Tuning a nanobody against a Marinobacterium cupin

The starting design is a nanobody that lays its long CDR3 loop across strands and loops of its target, a cupin 2 domain-containing protein from Marinobacterium, with CDR2 supporting from one side. All structures and binding effects here are computed, and none is measured.

Target sequence: MTQVNNLLTNLPDASTAEVFEALAGAKGVEIERIVSHGQSSPEIGWCEQDRNEWVMVLRGAARIDFDATEDAGLGKSAELREGDSLNIPAGCRHRVGWTTPDFPTVWLAVHYPADQDPFGEAS

Starting nanobody: QVQLVESGGGLVQAGGSLTLSCVASGRTISTLVIGWFRQAPGKEREFVAAIRGSGGSTNYADSVKGRFTISRDDAKNTVYLQMNSLKPEETAVYYCAAYNGFSLHVLDDGYKYWGQGTQVTVSS

The predicted pose of the binder on its target:
């Protein structure tokens, strides 16, 4: 049954681990909410995935870091606050450098296929 | 390159328990999302559970919540699936899958590396 959902109310407790919730999906596409509270990625290792990821901070604050040894055109890092969005192209090595410990950060993320998204190169 | 090897399948009575193991090599599991999928004869492969290699986040299919537990042992580079209160309809080949990312994907096309599978048979 289709219902109106508010992603910012009744947030799950993310104090010990980030909470991932699948919201919608189809072949090649997954949409999710992520709730963080002060987590960051491990210092060793990069996320390097085969899909594009469009991400938006709905509430909170975060920084995404990029592998500076790769010239991907995304710079060294991106700070994101409420309302900011970013597209991370497939194959782009990245990690979450910081999320604020002061209050929850709520992310909306869309994973979608690598081939031929007209918005993936628009920056 | 990541290699995944499942073990622990077998024959069990309905209501019984099994523990499946997925041993990863080629990369530490701390950088991977690892999931379990299953495929019964003549059916589509379906999501069972997933765990991040770091941070402890997990996700479960509704049909197994409360009965199955996914966990990891970083020192052994291994992910486990504890299956309790097994039902005959859970007879399937169980596959371990992984990809280098953070999201706990519930669709199999989100996963890049796959094991060969282990058979679980639940008898009445």
């Amino acid at each position: 049954m289709t219902q109106v959902n508010n992603l910012l109310t009744n947030l799950p407790d993310a104090s010990t681990a980030e909470v991932f919730e699948a919201l919608a999906g189809a072949k090649g596409v997954e949409i999710e909410r992520i709730v963080s509270h002060g987590q960051s990625s491990p210092e060793i290792g990069w996320c390097e995935q085969d899909r594009n990821e469009w991400v938006m901070v709905l509430r909170g604050a975060a920084r995404i870091d990029f592998d500076a040894t790769e010239d991907a055109g995304l710079g060294k890092s991106a700070e994101l606050r409420e309302g900011d969005s970013l597209n991370i192209p497939a194959g782009c090595r990245h990690r979450v450098g910081w999320t604020t410990p002061d209050f929850p950060t709520v992310w909306l993320a869309v994973h979608y296929p690598a081939d031929q998204d007209p918005f993936g190169e628009a920056s | 390159q990541v290699q995944l090897v499942e073990s622990g399948g077998g024959l069990v009575q309905a209501g019984g328990s099994l523990t499946l193991s997925c041993v990863a090599s080629g990369r530490t599991i701390s950088t991977l999302v690892i999931g379990w999928f299953r495929q019964a004869p003549g059916k589509e492969r379906e999501f069972v559970a997933a765990i991040r290699g770091s941070g402890g986040s997990t996700n479960y299919a509704d049909s197994v919540k409360g009965r199955f537990t996914i966990s990891r042992d970083d020192a052994k580079n291994t992910v486990y699936l504890q299956m309790n209160s097994l039902k005959p309809e859970e007879t399937a080949v169980y596959y371990c899958a992984a990809y280098n990312g953070f999201s706990l994907h519930v669709l199999d096309d989100g996963y890049k590396y796959w094991g060969q599978g282990t058979q679980v048979t639940v008898s009445s």

Residues are numbered sequentially along each chain, with no antibody numbering scheme. In the nanobody's CDR2, R52 forms a salt bridge with target E18, S57 hydrogen-bonds to that residue's backbone, and both rest on target F20.

In CDR3, Y99, N100 and F102 meet the target around W46 to Q49. The nanobody's S103 to L107 then cross a strand surface that includes target F20, A22, E30, E32 and H111. Further along, its D109 and K112 form salt bridges with target R51 and D50, respectively.

Each trial mutates the incumbent, the best design so far, and is compared with it.

1. Problem: What does R52E/S57G/L107D, spanning CDR2 and CDR3, do to the starting design? Solution: It is predicted to impair binding severely, and the incumbent stays. The variant has no reliable pose, so only the old contacts offer clues. R52E turns the salt-bridge partner of target E18 into a like charge, S57G removes a side chain beside target E18 and F20, and L107D puts an acid where leucine lay against target G25, A26 and E30. Charge repulsion is a plausible cause, but no single mutation can be blamed.

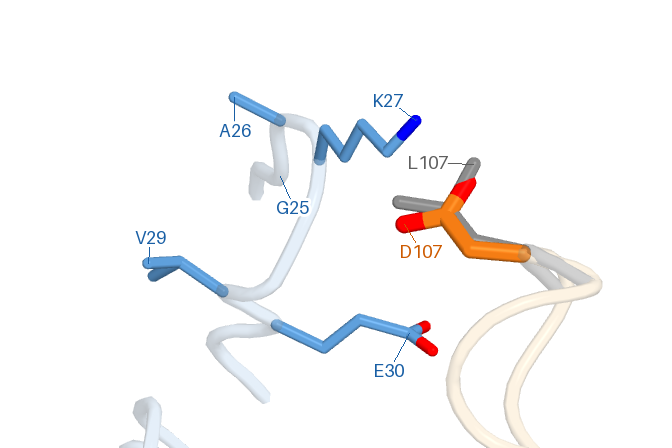
L107D, laid onto the earlier pose near target G25, A26 and E30, with the old side chain gray, the new one orange and target residues blue. Throughout, dashed lines are the polar contacts of just the one model drawn; the text counts only contacts that most of the models share.

2. Problem: How does N100E, early in CDR3, fare? Solution: Predicted affinity falls sharply, and the mutation is dropped. The original asparagine hydrogen-bonds to the backbone of target W46 and sits against target C47 and E48. Glutamate is longer, cannot donate a side-chain hydrogen bond and would bring negative charge near target E48. Any of these could matter, though the variant's placement is too uncertain to tell.

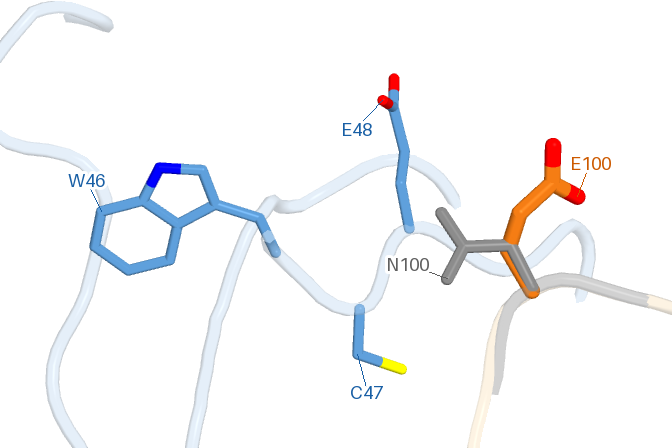
N100E, overlaid on the earlier pose beside target W46, C47 and E48.

3. Problem: What follows from H105L in the middle of CDR3? Solution: Predicted affinity rises substantially, and this becomes the incumbent. Histidine hydrogen-bonds to target E30 and lies against target E30 and H111. Leucine gives up the bond but keeps the packing, while the nanobody's F102 gains contact with target V96 and its S103 with target F20. Even charged residues have nonpolar stretches of side chain, and leucine may fit against these in a way that lets the loop settle better.

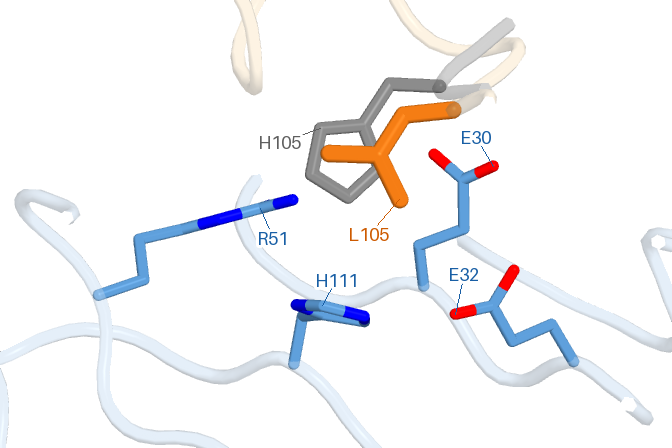
H105L with target E30, E32, R51 and H111.

4. Problem: And N100Y, in CDR3 of the new incumbent? Solution: The variant ranks far worse and is set aside. Tyrosine loses asparagine's hydrogen bond to the target W46 backbone and its packing on target C47 and E48, and only grazes target E48 and Q49. Taken with glutamate, this suggests that the site suits a short, neutral amide that can reach the target's main chain.

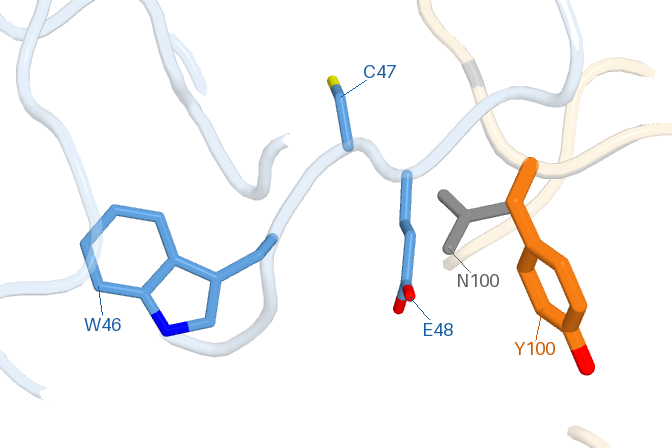
N100Y next to target W46, C47 and E48.

5. Problem: What comes of S54A/G56L in CDR2 together with F102L in CDR3? Solution: The combination is predicted to boost binding, and all three mutations are carried forward. Alanine 54 rests on target P42, which serine only brushed, a sensible pairing of small nonpolar groups. Leucine 56 stays peripheral, skimming target T16 and A17. Phenylalanine 102 has by now come to lie against target E18, F20, I34 and V96, whereas leucine sits on target C47. Elsewhere, the nanobody's S30 picks up target I44 and its Y99 leaves target Q49. The credit belongs to the set, since the mutations arrive together.

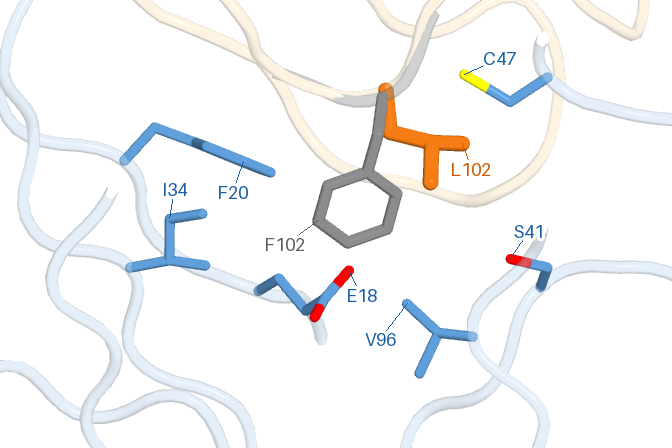
F102L among target E18, F20, I34, S41, C47 and V96.

6. Problem: What is the effect of L56A in CDR2? Solution: Predicted affinity is essentially unchanged, so the incumbent keeps L56. Alanine makes the same glancing approach to target T16 and A17 as leucine, which implies that the larger side chain adds little. The contact between nanobody S30 and target I44 disappears without apparent cost.

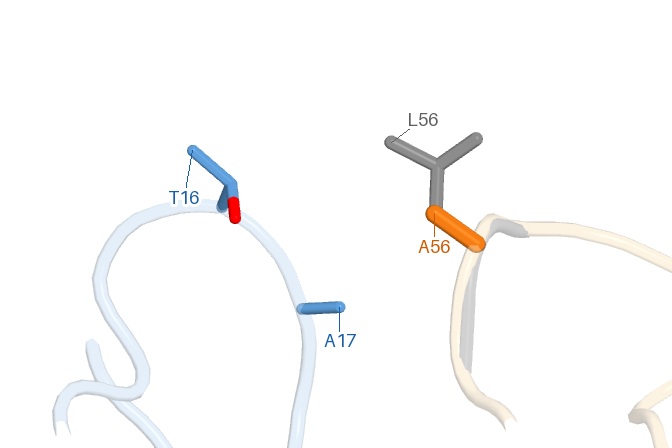
L56A near target T16 and A17.

7. Problem: What happens with L105H, which returns this CDR3 position to its starting residue? Solution: The reversion is predicted to diminish binding, and leucine stays. Histidine still lies against target E30 and H111 and adds hydrogen bonds to target E30 and R51, while nanobody S30 loses target I44. Leucine is thus preferred in both backgrounds. Polar groups must shed water to form interface hydrogen bonds, and here the bonds may not repay that cost.

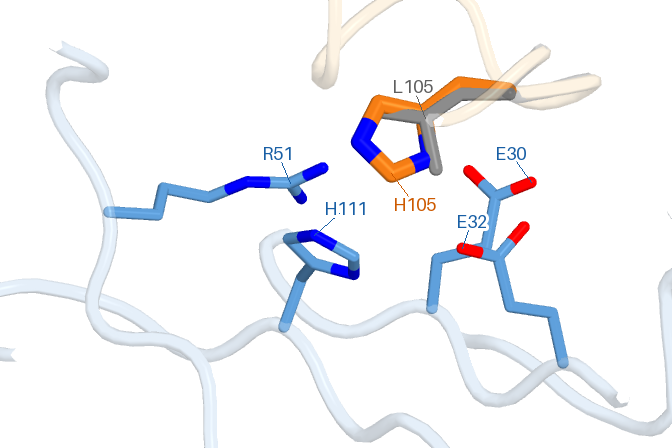
L105H with target E30, E32, R51 and H111.

8. Problem: How does the design respond to S30T in CDR1? Solution: It ranks about level with the incumbent, which is retained. Serine touches target I44, while threonine, with its extra methyl group, holds no consistent contact with the target. The I44 contact therefore looks dispensable, and its loss is a weak explanation for other outcomes.

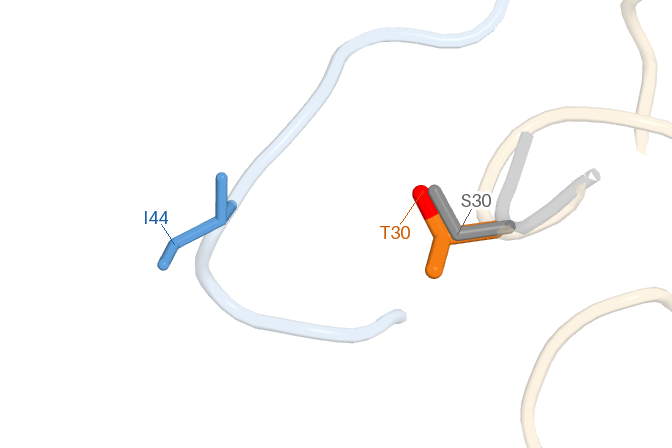
S30T beside target I44.

9. Problem: Where does R52N/L105E/L107F, across CDR2 and CDR3, leave the design? Solution: Predicted affinity is much lower, and none of the mutations is kept. Asparagine 52 loses arginine's salt bridge to target E18 and only brushes target F20. Glutamate 105 gains a salt bridge with target R51 and a hydrogen bond to target H111, but presses its charge close to target E30. Phenylalanine 107 still lies on target G25 and E30, without the backbone hydrogen bond to E30 seen with leucine. Nanobody S30 also leaves target I44. The lost bonds and the charge clash may all contribute, in unknown shares.

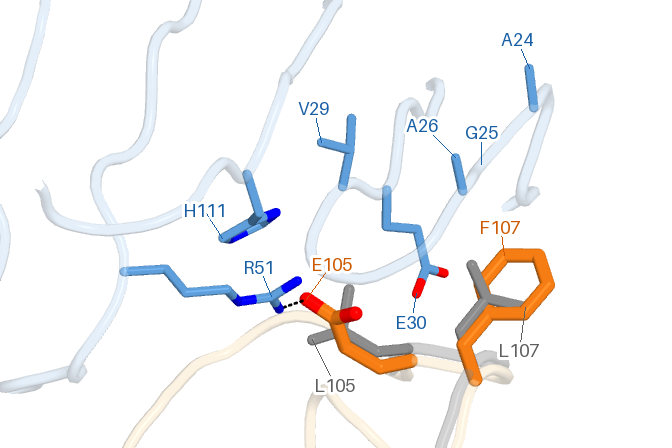
L107F and L105E with target G25, A26, E30, R51 and H111.

10. Problem: What does L107A, in CDR3, do on its own? Solution: Predicted binding holds about steady, and the incumbent remains. Alanine gives up leucine's packing on target G25 and E30, and the nanobody S30 contact goes too, but the backbone hydrogen bond from position 107 to target E30 survives. The main chain may matter more here than the leucine side chain, though that does not mean any residue would do.

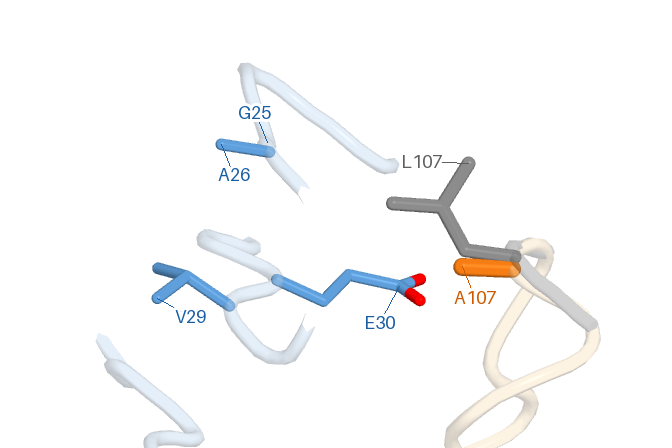
L107A near target G25, A26, V29 and E30.

11. Problem: What about S30T/S103T/L105S, in CDR1 and CDR3? Solution: This set ranks far worse and is discarded. No dependable pose emerges to show new contacts. S30T, which removes the touch on target I44, was neutral alone, so suspicion falls on the other two. S103T adds a branch where serine fits against target F20 and hydrogen-bonds to target E32. L105S replaces the leucine lying on target E30 and H111 with a small polar group. Either or both could be responsible.

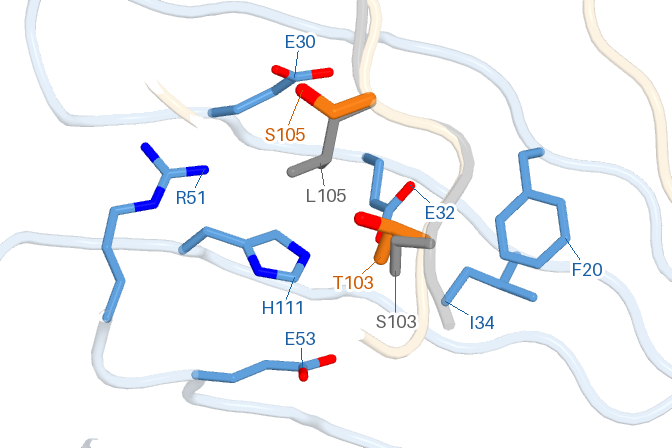
S103T and L105S, laid onto the earlier pose near target F20, E30, E32 and H111.

12. Problem: How does L102D play out in CDR3? Solution: Predicted affinity stays much the same, so L102 is kept. Aspartate preserves leucine's contact with target C47 and adds a hydrogen bond to target S41, while nanobody S30 loses target I44. The new bond may offset the cost of bringing a charge to the interface. This position evidently has room for quite different chemistries.

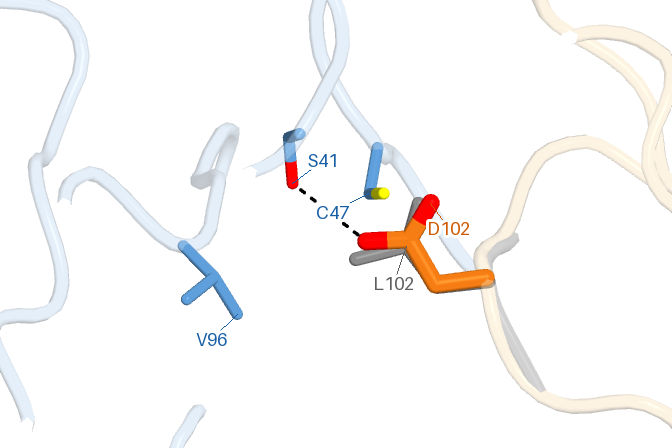
L102D with target S41, C47 and V96.

13. Problem: What does V106L change in CDR3? Solution: Predicted affinity falls, and valine stays. Both residues rest on target A22 and make a backbone hydrogen bond to target E30. Nanobody L107 even gains target A26, although nanobody S30 loses target I44. These contacts do not explain the drop. One possibility is that valine, which favors an extended backbone, better holds the loop along the target's strand.

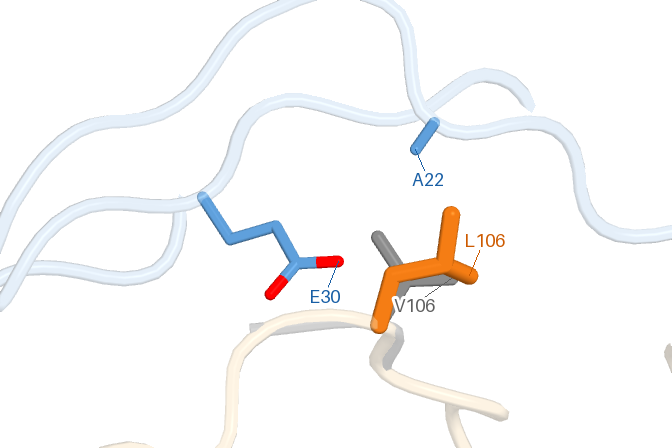
V106L beside target A22 and E30.

14. Problem: What is the result of R52W/N100I/D109A, in CDR2 and CDR3? Solution: The trio is predicted to impair binding heavily and is not adopted. Tryptophan 52 gives up the salt bridge to target E18 and the packing on F20, only skimming target E18 and P42. In the incumbent, N100 lies on target C47 and E48 and hydrogen-bonds to the E48 backbone; isoleucine is left with a bond between the two main chains. Alanine 109 loses aspartate's contact with target K27 and its hydrogen bond to the target G28 backbone, and just grazes target G28 and R51. The nanobody S30 contact is absent too. Removing polar anchors probably drives the loss, but their effects cannot be separated.

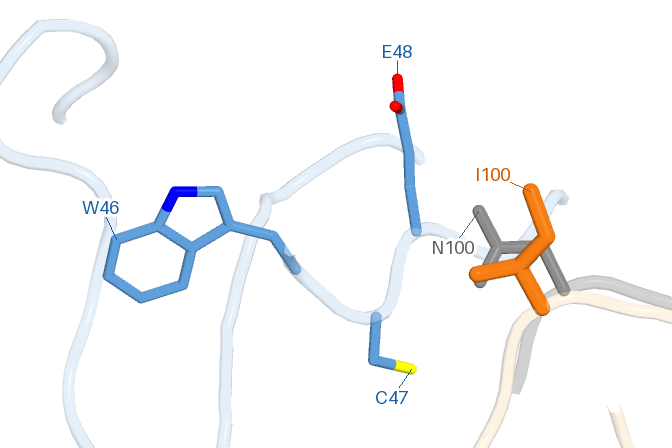
N100I next to target W46, C47 and E48.

15. Problem: How does L105F, in CDR3, compare with the incumbent? Solution: Predicted affinity is far lower, and leucine remains. The pose shifts, and phenylalanine makes only faint contact with target F20 and E30, where leucine sat firmly on target E30 and H111. Nanobody S30 also comes off target I44. Being hydrophobic is apparently not enough, and the broad, rigid ring may not fit the space.

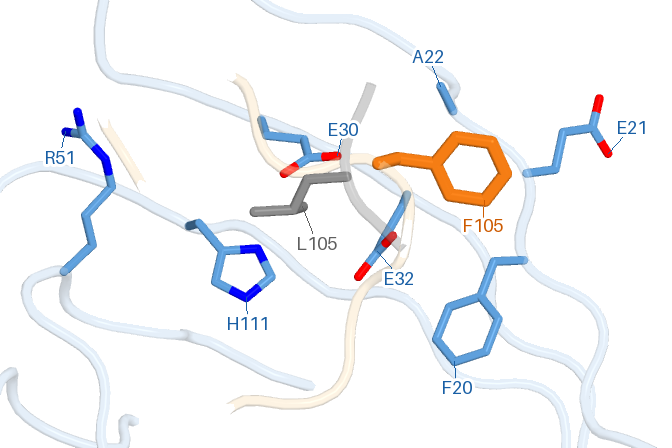
L105F among target F20, A22, E30, R51 and H111.

The best design overall is the incumbent from trial 5, carrying S54A/G56L/F102L/H105L. Its modelled interface is confident, and its predicted affinity is far higher than that of the starting design.

Final nanobody: QVQLVESGGGLVQAGGSLTLSCVASGRTISTLVIGWFRQAPGKEREFVAAIRGAGLSTNYADSVKGRFTISRDDAKNTVYLQMNSLKPEETAVYYCAAYNGLSLLVLDDGYKYWGQGTQVTVSS

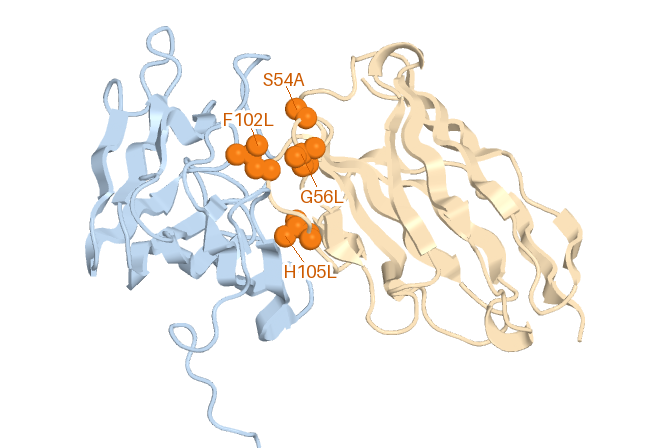
The final complex, with the target pale blue, the nanobody pale orange and side chains that differ from the start as orange spheres.

What does this target want from a binder? The predictions favor a CDR3 that follows the target's strands, with binder positions 106 and 107 making backbone hydrogen bonds to target E30. The clearest preference is at binder position 105, where a medium-sized aliphatic leucine against target E30 and H111 outranks histidine and phenylalanine. Binder position 106 favors valine over leucine on target A22, and position 100 favors asparagine, a compact amide that bonds to the backbone of the target's W46 to E48 stretch.

Around this core, the predictions support keeping binder R52 paired with target E18, binder S103 bonded to target E32, and binder D109 bonded to the target G28 backbone, although these were changed only in combinations. Binder S57 and L104 on target F20, and K112 paired with target D50, also persist in the modelled interface but have no individual test. There is more freedom at binder positions 30, 56, 102 and 107, each of which accepts at least one substitution with little predicted effect.

The changes to avoid are aromatic rings at binder positions 100 and 105, glutamate at 100 and, more tentatively, new acidic side chains facing target E18 or E30. On this surface, the predictions favor a well-fitted side chain over one that merely adds bulk or hydrogen bonds.